The starting design was a 124-residue nanobody (VHH) modelled against a ubiquitin-like domain-containing protein from Caenorhabditis japonica. It lay along an exposed strand of the target, with its CDR3 loop reaching over to a neighbouring helix. All structures and binding outcomes described here were predicted by computation, and none was measured in an assay.

Target sequence: HMSNEVFFEVRRQKSHYYLDAEEHQTVMDLKRMLAGITKVHSADTMELWKLDEEGGKTQLLHDNAQLSECGYSAQNAKVSFGNFI

Starting nanobody sequence: QVQLVESVGGLVQPGDSLRLSCAASGPGFDSRAIAWFRQVPGKEREFVSHIRSSGRTGYADSVEGRFTISRDSAKRTVYLQMNTLAPEDTAAYYCAAATVYNTGYGLVFVFDSWGQGTLVTVSS

The predicted pose of the binder on its target:
């Protein structure tokens, strides 16, 4: 039952945030983590986008999706880029 | 305020090992997470590995199983043992220190102190 942690890189303008979350957590959990440190008014108003290796937006991440459903898992332990408003 | 200095990198052959160190001075080392990043010119900086003050570690997919990060609190130093090096590991390696925020939903790392970087070249 060890936590399956995924380490994320989230980009906003020139800022880079690194998040340690678990693959069973949801996209909304990531938004809440970000809202807490970026002083964004509400996590509900953020948009997080999956990025390809060149930094292009590929997929809007939906609040209720688990991170594992977005292709993130502890077995991949990879840093992924996101964007939010 | 923490200041970070990487060891000298080097030129190695494929299959070789190399150990990098990151020595910290100044306040705040004990509470910070330390990570290694790398960057190939013309490409974006890439996360390699991190180690928390608790000793918990994490690795990028591309290095897991080959690289090991460790921490010696008495020496205020973090090490990156790089085994089975390949030409794709050629990069400037940077250590960085992060303030860690516990949000109740997970940890957020904000890297606010960076070393100057050290070059590791794996010949083709």
């Amino acid at each position: 039952h060890m936590s399956n942690e995924v380490f994320f890189e989230v980009r906003r303008q020139k800022s880079h945030y690194y998040l340690d979350a678990e693959e069973h957590q949801t996209v909304m959990d990531l938004k809440r983590m970000l809202a807490g440190i970026t002083k964004v008014h509400s996590a509900d108003t953020m948009e997080l986008w999956k990025l390809d290796e060149e930094g292009g937006k590929t997929q809007l991440l939906h609040d209720n999706a688990q991170l594992s459903e977005c292709g993130y898992s502890a077995q991949n332990a990879k840093v992924s880029f996101g964007n939010f408003i | 305020q923490v200041q970070l200095v990487e060891s000298v990198g080097g030129l190695v052959q494929p299959g070789d090992s190399l150990r990098l160190s990151c020595a910290a001075s100044g306040p705040g080392f004990d509470s910070r997470a330390i990570a290694w990043f790398r960057q190939v010119p013309g490409k974006e900086r890439e996360f390699v590995s991190h180690i928390r003050s608790s000793g918990r570690t994490g690795y990028a997919d591309s290095v897991e199983g080959r690289f090991t990060i460790s921490r010696d609190s008495a020496k205020r130093t973090v090490y990156l043992q790089m085994n089975t090096l390949a030409p794709e590991d050629t990069a400037a390696y940077y250590c960085a220190a992060a303030t860690v925020y516990n949000t109740g939903y997970g940890l957020v790392f904000v890297f606010d102190s960076w070393g100057q970087g050290t070059l590791v070249t794996v010949s083709s």

Residues are numbered sequentially along each chain, not by an antibody numbering scheme. In the binder's CDR3, Leu107 and Phe109 made backbone hydrogen bonds with target strand residues Asp20 and Tyr18, respectively. The target's Tyr18 was flanked by binder Phe37, Phe109 and Phe111, and its Phe7 by binder Phe47, His50 and Phe109. Binder Tyr101, Thr103, Tyr105 and Val108 covered the target helix around Arg32, Met33 and Ile37. From CDR2, Arg52 formed salt bridges with target Glu5 and Asp20, and Arg56 with Glu5. Each replacement was made in the binder and compared with the current lead, initially this starting design.

Predicted binding after p.Gly106Val was worse than that of the current lead. The CDR3 glycine had only grazed target Asp20 and Met33, and with valine the binder could not be placed reliably. A branched side chain may have crowded the loop beside its backbone hydrogen bonds to the target.

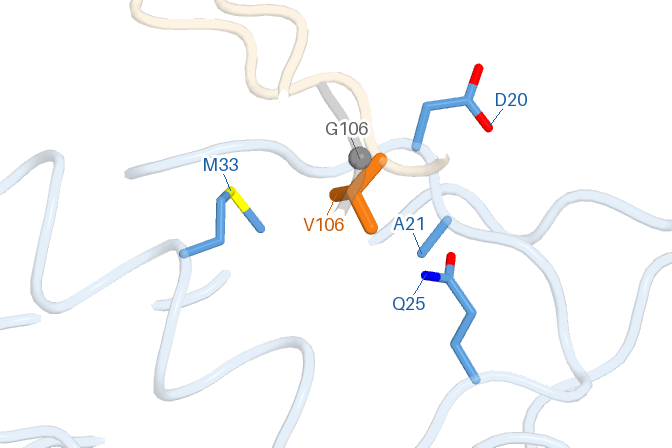
The p.Gly106Val replacement near target Asp20, Gln25 and Met33, with the old side chain in gray, the new one in orange and target residues in blue. Each close-up shows one of several predicted models, with close polar atoms joined by dashes; a bond that most other predictions lack is treated as absent in the text.

The p.Gly104Tyr mutant was expected to bind about as well as the current lead. Neither glycine nor tyrosine made a consistent target contact from this CDR3 position, which suggested that the ring had room but no partner. Elsewhere, binder Tyr105 reached target Asp29, while binder Phe109 lost its packing against target Asp20. The replacement was not kept.

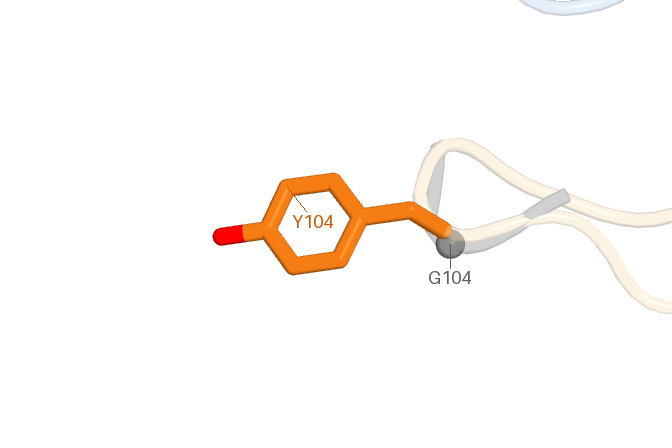
The p.Gly104Tyr replacement, with no target residue close enough to be drawn.

When p.Tyr105Phe and p.Phe111Trp were applied together, predicted binding weakened. In CDR3, Tyr105 had rested against target Arg32 and Met33 and made a backbone hydrogen bond to Gln25, while Phe111 had met target Tyr18. The double mutant gave no dependable bound model, so the cost of removing the hydroxyl could not be separated from that of enlarging the other ring.

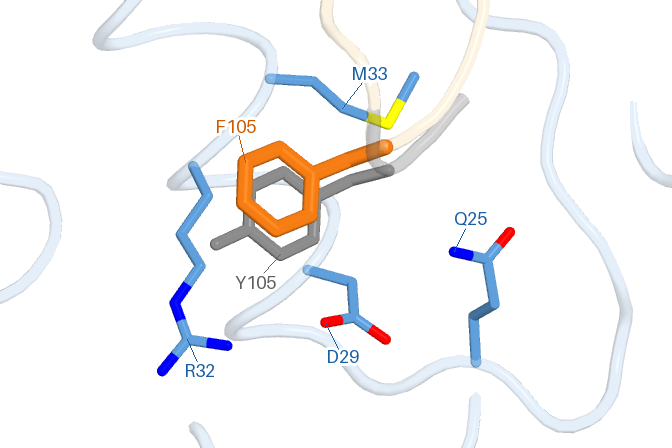
The p.Tyr105Phe replacement beside target Gln25, Asp29, Arg32 and Met33.

For the variant combining p.Tyr101Gly and p.Phe111Pro, the modelled interface bound worse. The pair removed the CDR3 rings that had contacted target Ile37 and Tyr18, and the position of the binder became uncertain. Lost hydrophobic packing or an altered loop backbone could have been responsible, and neither replacement was tested alone.

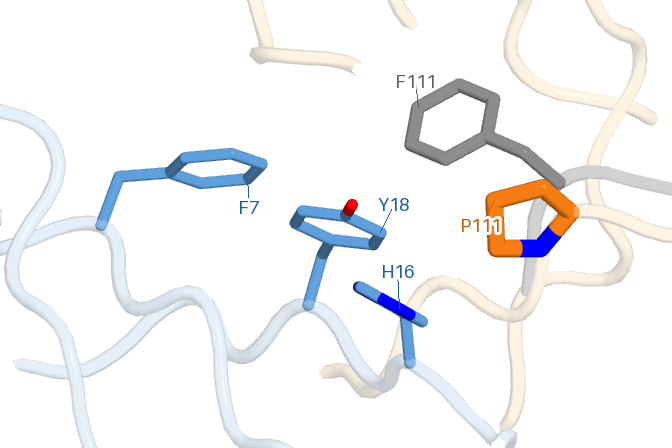
The p.Phe111Pro replacement near target Phe7, His16 and Tyr18.

Introducing p.Arg56Glu was predicted to leave binding roughly intact, and the lead was unchanged. The CDR2 salt bridge to target Glu5 gave way to a contact between the glutamate and target Met2. Binder Arg52 also lost its bridge to target Asp20, and binder Phe47 its contact with target Val79. Tolerance of a charge reversal suggested that these bridges contributed little, perhaps because water competed for the charges.

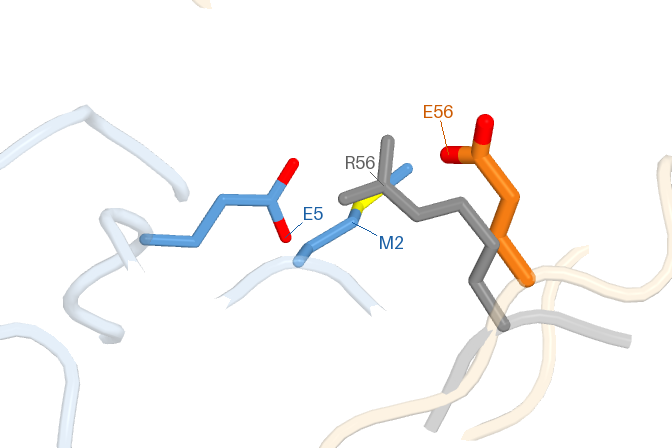
The p.Arg56Glu replacement near target Met2 and Glu5.

Binding after p.Gly106Leu was computed to be poorer than that of the current lead. No reliable complex emerged once leucine occupied the glycine's place near target Asp20 and Met33. Leucine branches farther from the backbone than valine, so the difficulty did not appear specific to the shape of valine.

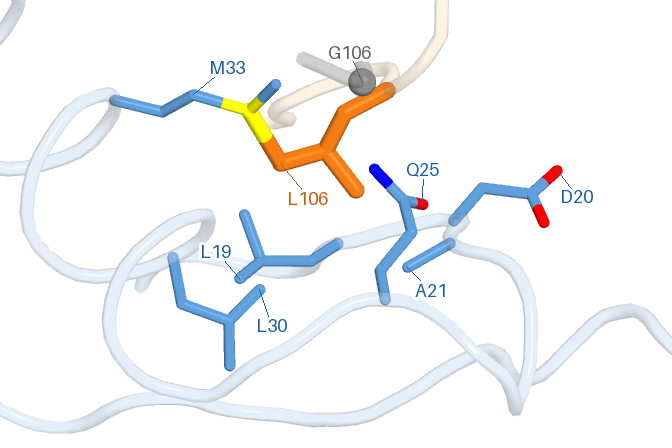
The p.Gly106Leu replacement among target Leu19, Asp20, Gln25, Leu30 and Met33.

The p.Phe109Tyr mutant was predicted to bind more avidly and became the current lead. Tyrosine preserved this CDR3 position's packing against target Phe7, Tyr18 and Asp20, along with the backbone hydrogen bond to Tyr18. It added a contact with target Leu19 and a hydrogen bond to Asp20, although binder Tyr101 no longer met target Ile37. The gain probably arose because a hydroxyl-bearing ring suited a site with both aromatic and acidic neighbours.

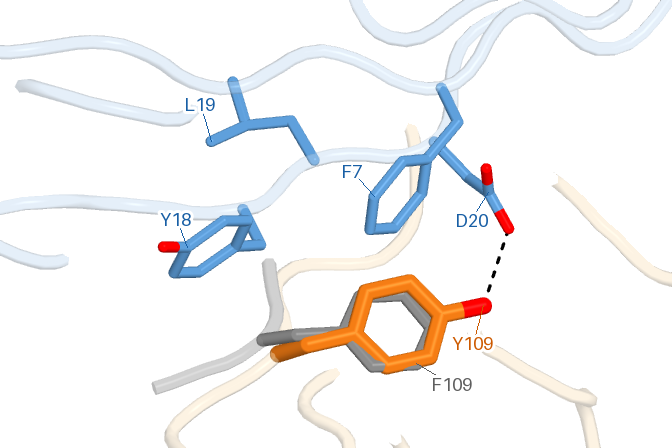
The p.Phe109Tyr replacement beside target Phe7, Tyr18, Leu19 and Asp20.

When p.Tyr109Val was applied, predicted binding weakened sharply. The tyrosine had spanned target Phe7, Tyr18, Leu19 and Asp20, whereas valine left the binder without a well-defined placement. Although valine favors strand conformations, it lacks both the ring and the hydroxyl and was probably too short to bridge these residues.

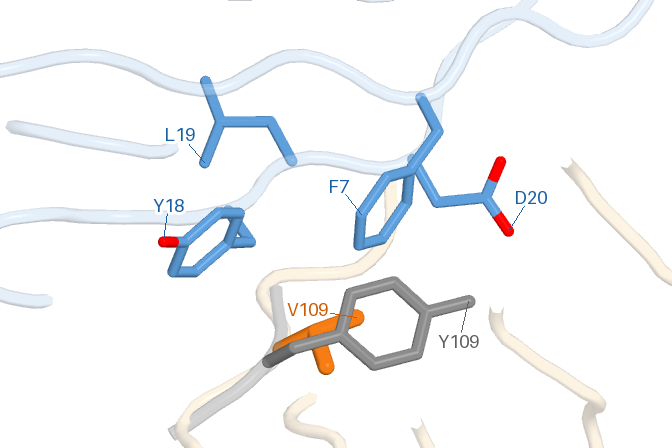
The p.Tyr109Val replacement beside target Phe7, Tyr18, Leu19 and Asp20.

For the p.Arg52Leu variant, the modelled interface bound much as before, and the replacement was not adopted. In the current lead, this CDR2 arginine lay against target Phe7 and formed a salt bridge with Asp20; leucine made no lasting contact. Binder Arg56 took over the bridge, which may have offset the loss. Binder Tyr101 also regained target Ile37, while binder Tyr109 lost target Leu19.

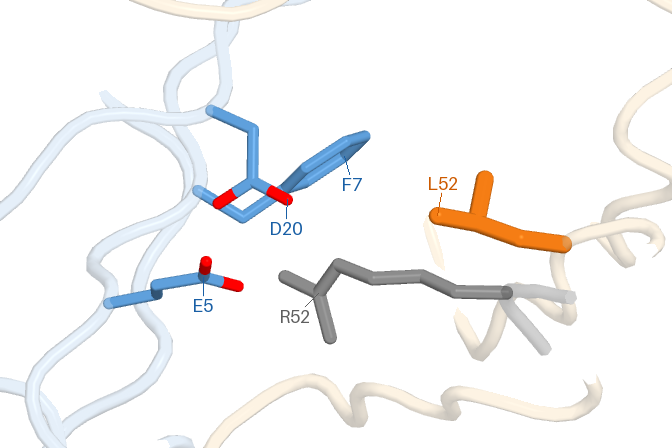
The p.Arg52Leu replacement near target Glu5, Phe7 and Asp20.

Introducing p.Gly106Asp was predicted to lower binding greatly. The glycine's light contact with target Asp20 and Met33 was replaced by no trustworthy binding arrangement. Repulsion from target Asp20 may have contributed, but the earlier results with uncharged residues pointed to a more general problem of space or backbone geometry.

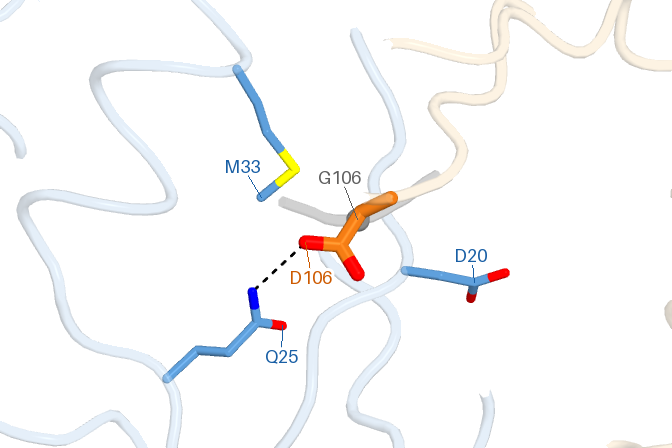
The p.Gly106Asp replacement near target Asp20, Gln25 and Met33.

Predicted binding after p.Gly106Lys was far worse than that of the current lead. A positive charge might in principle have complemented target Asp20, next to the original glycine, but the complex could not be modelled with confidence. With both charges disfavored, electrostatics was unlikely to be the main constraint.

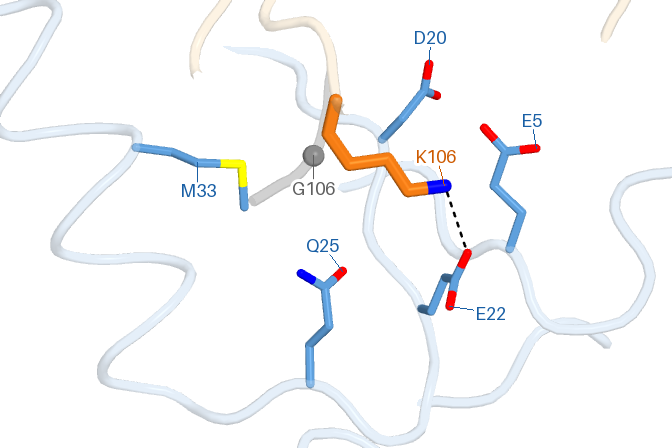
The p.Gly106Lys replacement near target Glu5, Asp20, Glu22, Gln25 and Met33.

The p.Gly106Gln mutant was expected to bind much less avidly than the current lead. Glutamine offered a neutral, hydrogen-bonding side chain where glycine had skimmed target Asp20 and Met33. It too left the binder's position unresolved, suggesting that polarity did not compensate for added bulk.

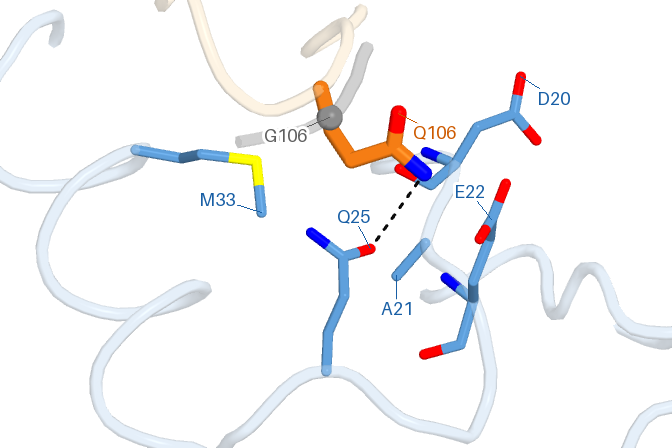
The p.Gly106Gln replacement near target Asp20, Glu22, Gln25 and Met33.

When p.Arg52Ser was applied, predicted binding persisted essentially unchanged, and the lead was retained. Serine kept neither of the arginine's contacts with target Phe7 and Asp20. As with leucine, binder Arg56 bridged to target Asp20, binder Tyr101 returned to target Ile37, and binder Tyr109 lost target Leu19. The matching response to a small polar residue and a hydrophobic one implied that Arg52 was dispensable, at least with Arg56 present.

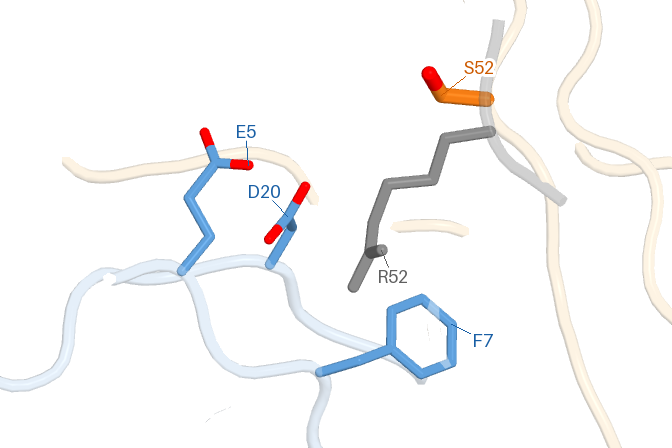
The p.Arg52Ser replacement near target Glu5, Phe7 and Asp20.

For the p.Gly106Met variant, the modelled interface bound far worse. Even this flexible, unbranched side chain yielded no credible complex when placed near target Asp20 and Met33. Taken together, the replacements suggested that the loop needed either the minimal size of glycine or a backbone conformation that other residues adopt poorly.

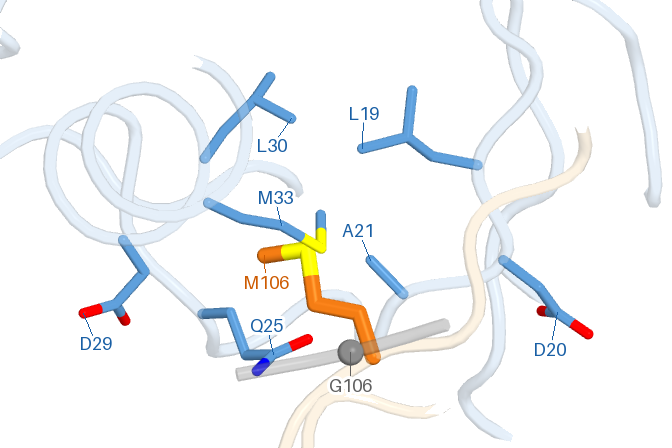
The p.Gly106Met replacement among target Leu19, Asp20, Gln25, Asp29, Leu30 and Met33.

Introducing p.Tyr105Pro was predicted to lower binding. Proline retained the backbone hydrogen bond to target Gln25 and the contact with Met33, but met Asp29 instead of Arg32. The long aromatic side chain probably covered this helix better, since a tyrosine ring can lie against both arginine and methionine. The backbone constraint of proline may also have mattered.

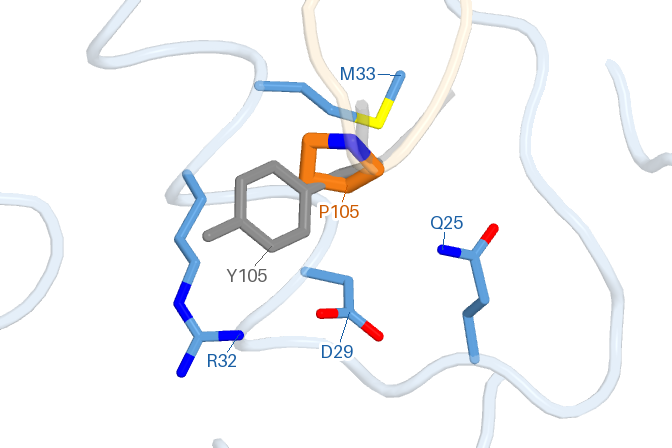
The p.Tyr105Pro replacement beside target Gln25, Asp29, Arg32 and Met33.

Predicted binding after p.Arg56Gln and p.Gly58Ala was on par with that of the current lead, and the pair was not kept. Arg56 had contacted target Ser3 and formed a salt bridge with Glu5, whereas glutamine made a hydrogen bond to Ser3. Nearby in CDR2, Gly58 had brushed target Ala77, while alanine reached target Phe7. Binder Leu107 also gained packing against target Asp20. The two replacements may each have been neutral or may have offset one another.

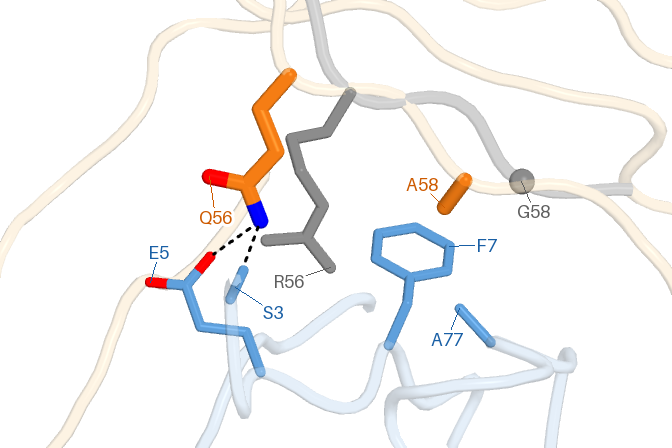
The p.Arg56Gln and p.Gly58Ala replacements near target Ser3, Glu5, Phe7 and Ala77.

The mutant carrying p.Arg56Tyr and p.Tyr105Asn was expected to bind less avidly than the current lead. Tyr56 contacted target His1 in place of Ser3 and Glu5. Asn105 kept the backbone hydrogen bond to target Gln25 and the contact with Met33, but did not reach Arg32. The earlier tolerance at position 56 and sensitivity at position 105 made the asparagine the likelier cause, although this design did not isolate it.

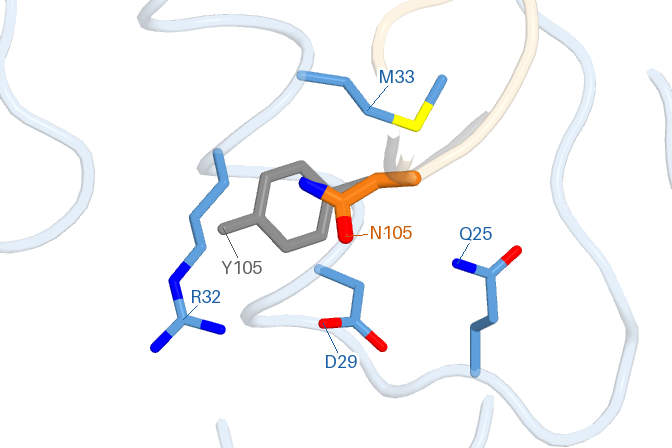
The p.Tyr105Asn replacement beside target Gln25, Asp29, Arg32 and Met33.

When p.His50Leu was applied, predicted binding strengthened, and this design became the current lead. Both histidine and leucine lay against target Phe7 from this CDR2 position, so the contacts alone did not explain the gain. A plausible reason was that nonpolar leucine suited the phenyl ring better than histidine, whose polar nitrogens are costly to bury without partners.

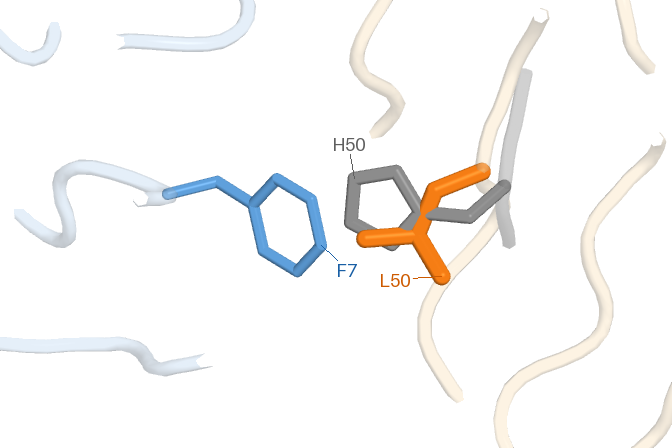
The p.His50Leu replacement beside target Phe7.

For the variant combining p.Ser54Asn and p.Gly58Pro, the modelled interface bound better, and both CDR2 replacements were carried forward. Position 54 made no persistent target contact as either serine or asparagine. Proline contacted target Phe7, where glycine had only brushed Ala77, and binder Phe47 gained a contact with target Tyr18. Alanine at position 58 had also reached Phe7 without a net gain, so proline's larger surface or rigidity may have helped. Its contribution could not be separated from that of Asn54.

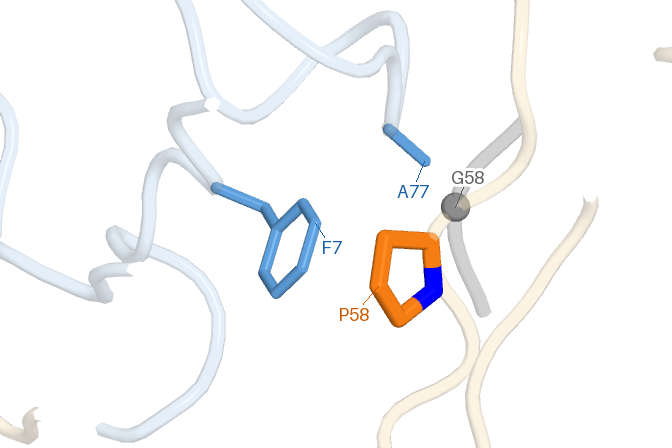
The p.Gly58Pro replacement near target Phe7 and Ala77.

This design, carrying p.His50Leu, p.Ser54Asn, p.Gly58Pro and p.Phe109Tyr, was the best overall. It was predicted to bind far better than the starting nanobody, and its interface was modelled with confidence.

Final nanobody sequence: QVQLVESVGGLVQPGDSLRLSCAASGPGFDSRAIAWFRQVPGKEREFVSLIRSNGRTPYADSVEGRFTISRDSAKRTVYLQMNTLAPEDTAAYYCAAATVYNTGYGLVYVFDSWGQGTLVTVSS

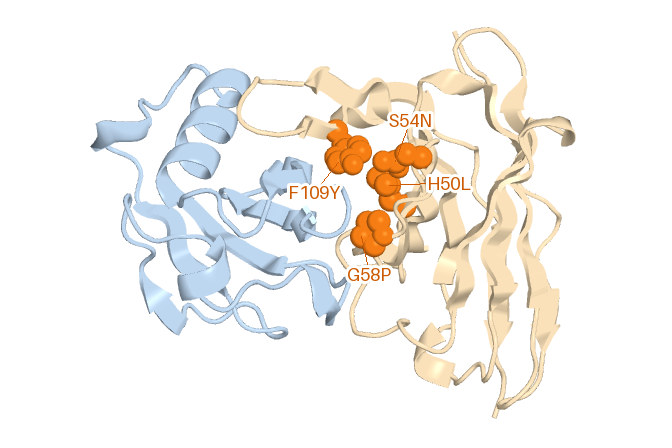
The whole final complex, with the target in pale blue, the binder in pale orange and the side chains that differ from the start as orange spheres.

In the final model, binder Phe47, Leu50, Pro58 and Tyr109 surrounded target Phe7, while binder Phe37, Phe47, Tyr109 and Phe111 enclosed target Tyr18. Binder Arg52 and Arg56 both formed salt bridges with target Glu5, and Arg56 also with Asp20. Toward the edges, binder Tyr59 made backbone hydrogen bonds with target Ala77 and Val79, and binder Glu44 a hydrogen bond with target His16. Binder Asp61 and Glu64 lay against target Lys78, although Asp61 was also near the like charge of target Glu53.

Overall, the predictions favored a binder that paired its CDR3 backbone with target Tyr18 and Asp20 through positions 109 and 107, and covered target Phe7 and Tyr18 with hydrophobic side chains. Position 109 called for an aromatic ring, preferably tyrosine, which could also hydrogen-bond to target Asp20. Leucine was preferred to histidine at position 50, and proline at position 58 was favored in combination with Asn54. Against the target helix, the models supported tyrosine at position 105 and retained the hydrophobic Val108. Phe111 appeared worth keeping, though it was replaced only alongside other residues. Positions 52, 56 and 104 were permissive, and the individual CDR2 salt bridges appeared expendable. The predictions argued against shortening the aromatic side chains at positions 105 and 109, and most consistently against replacing Gly106, where every hydrophobic, polar or charged side chain tried lowered predicted binding.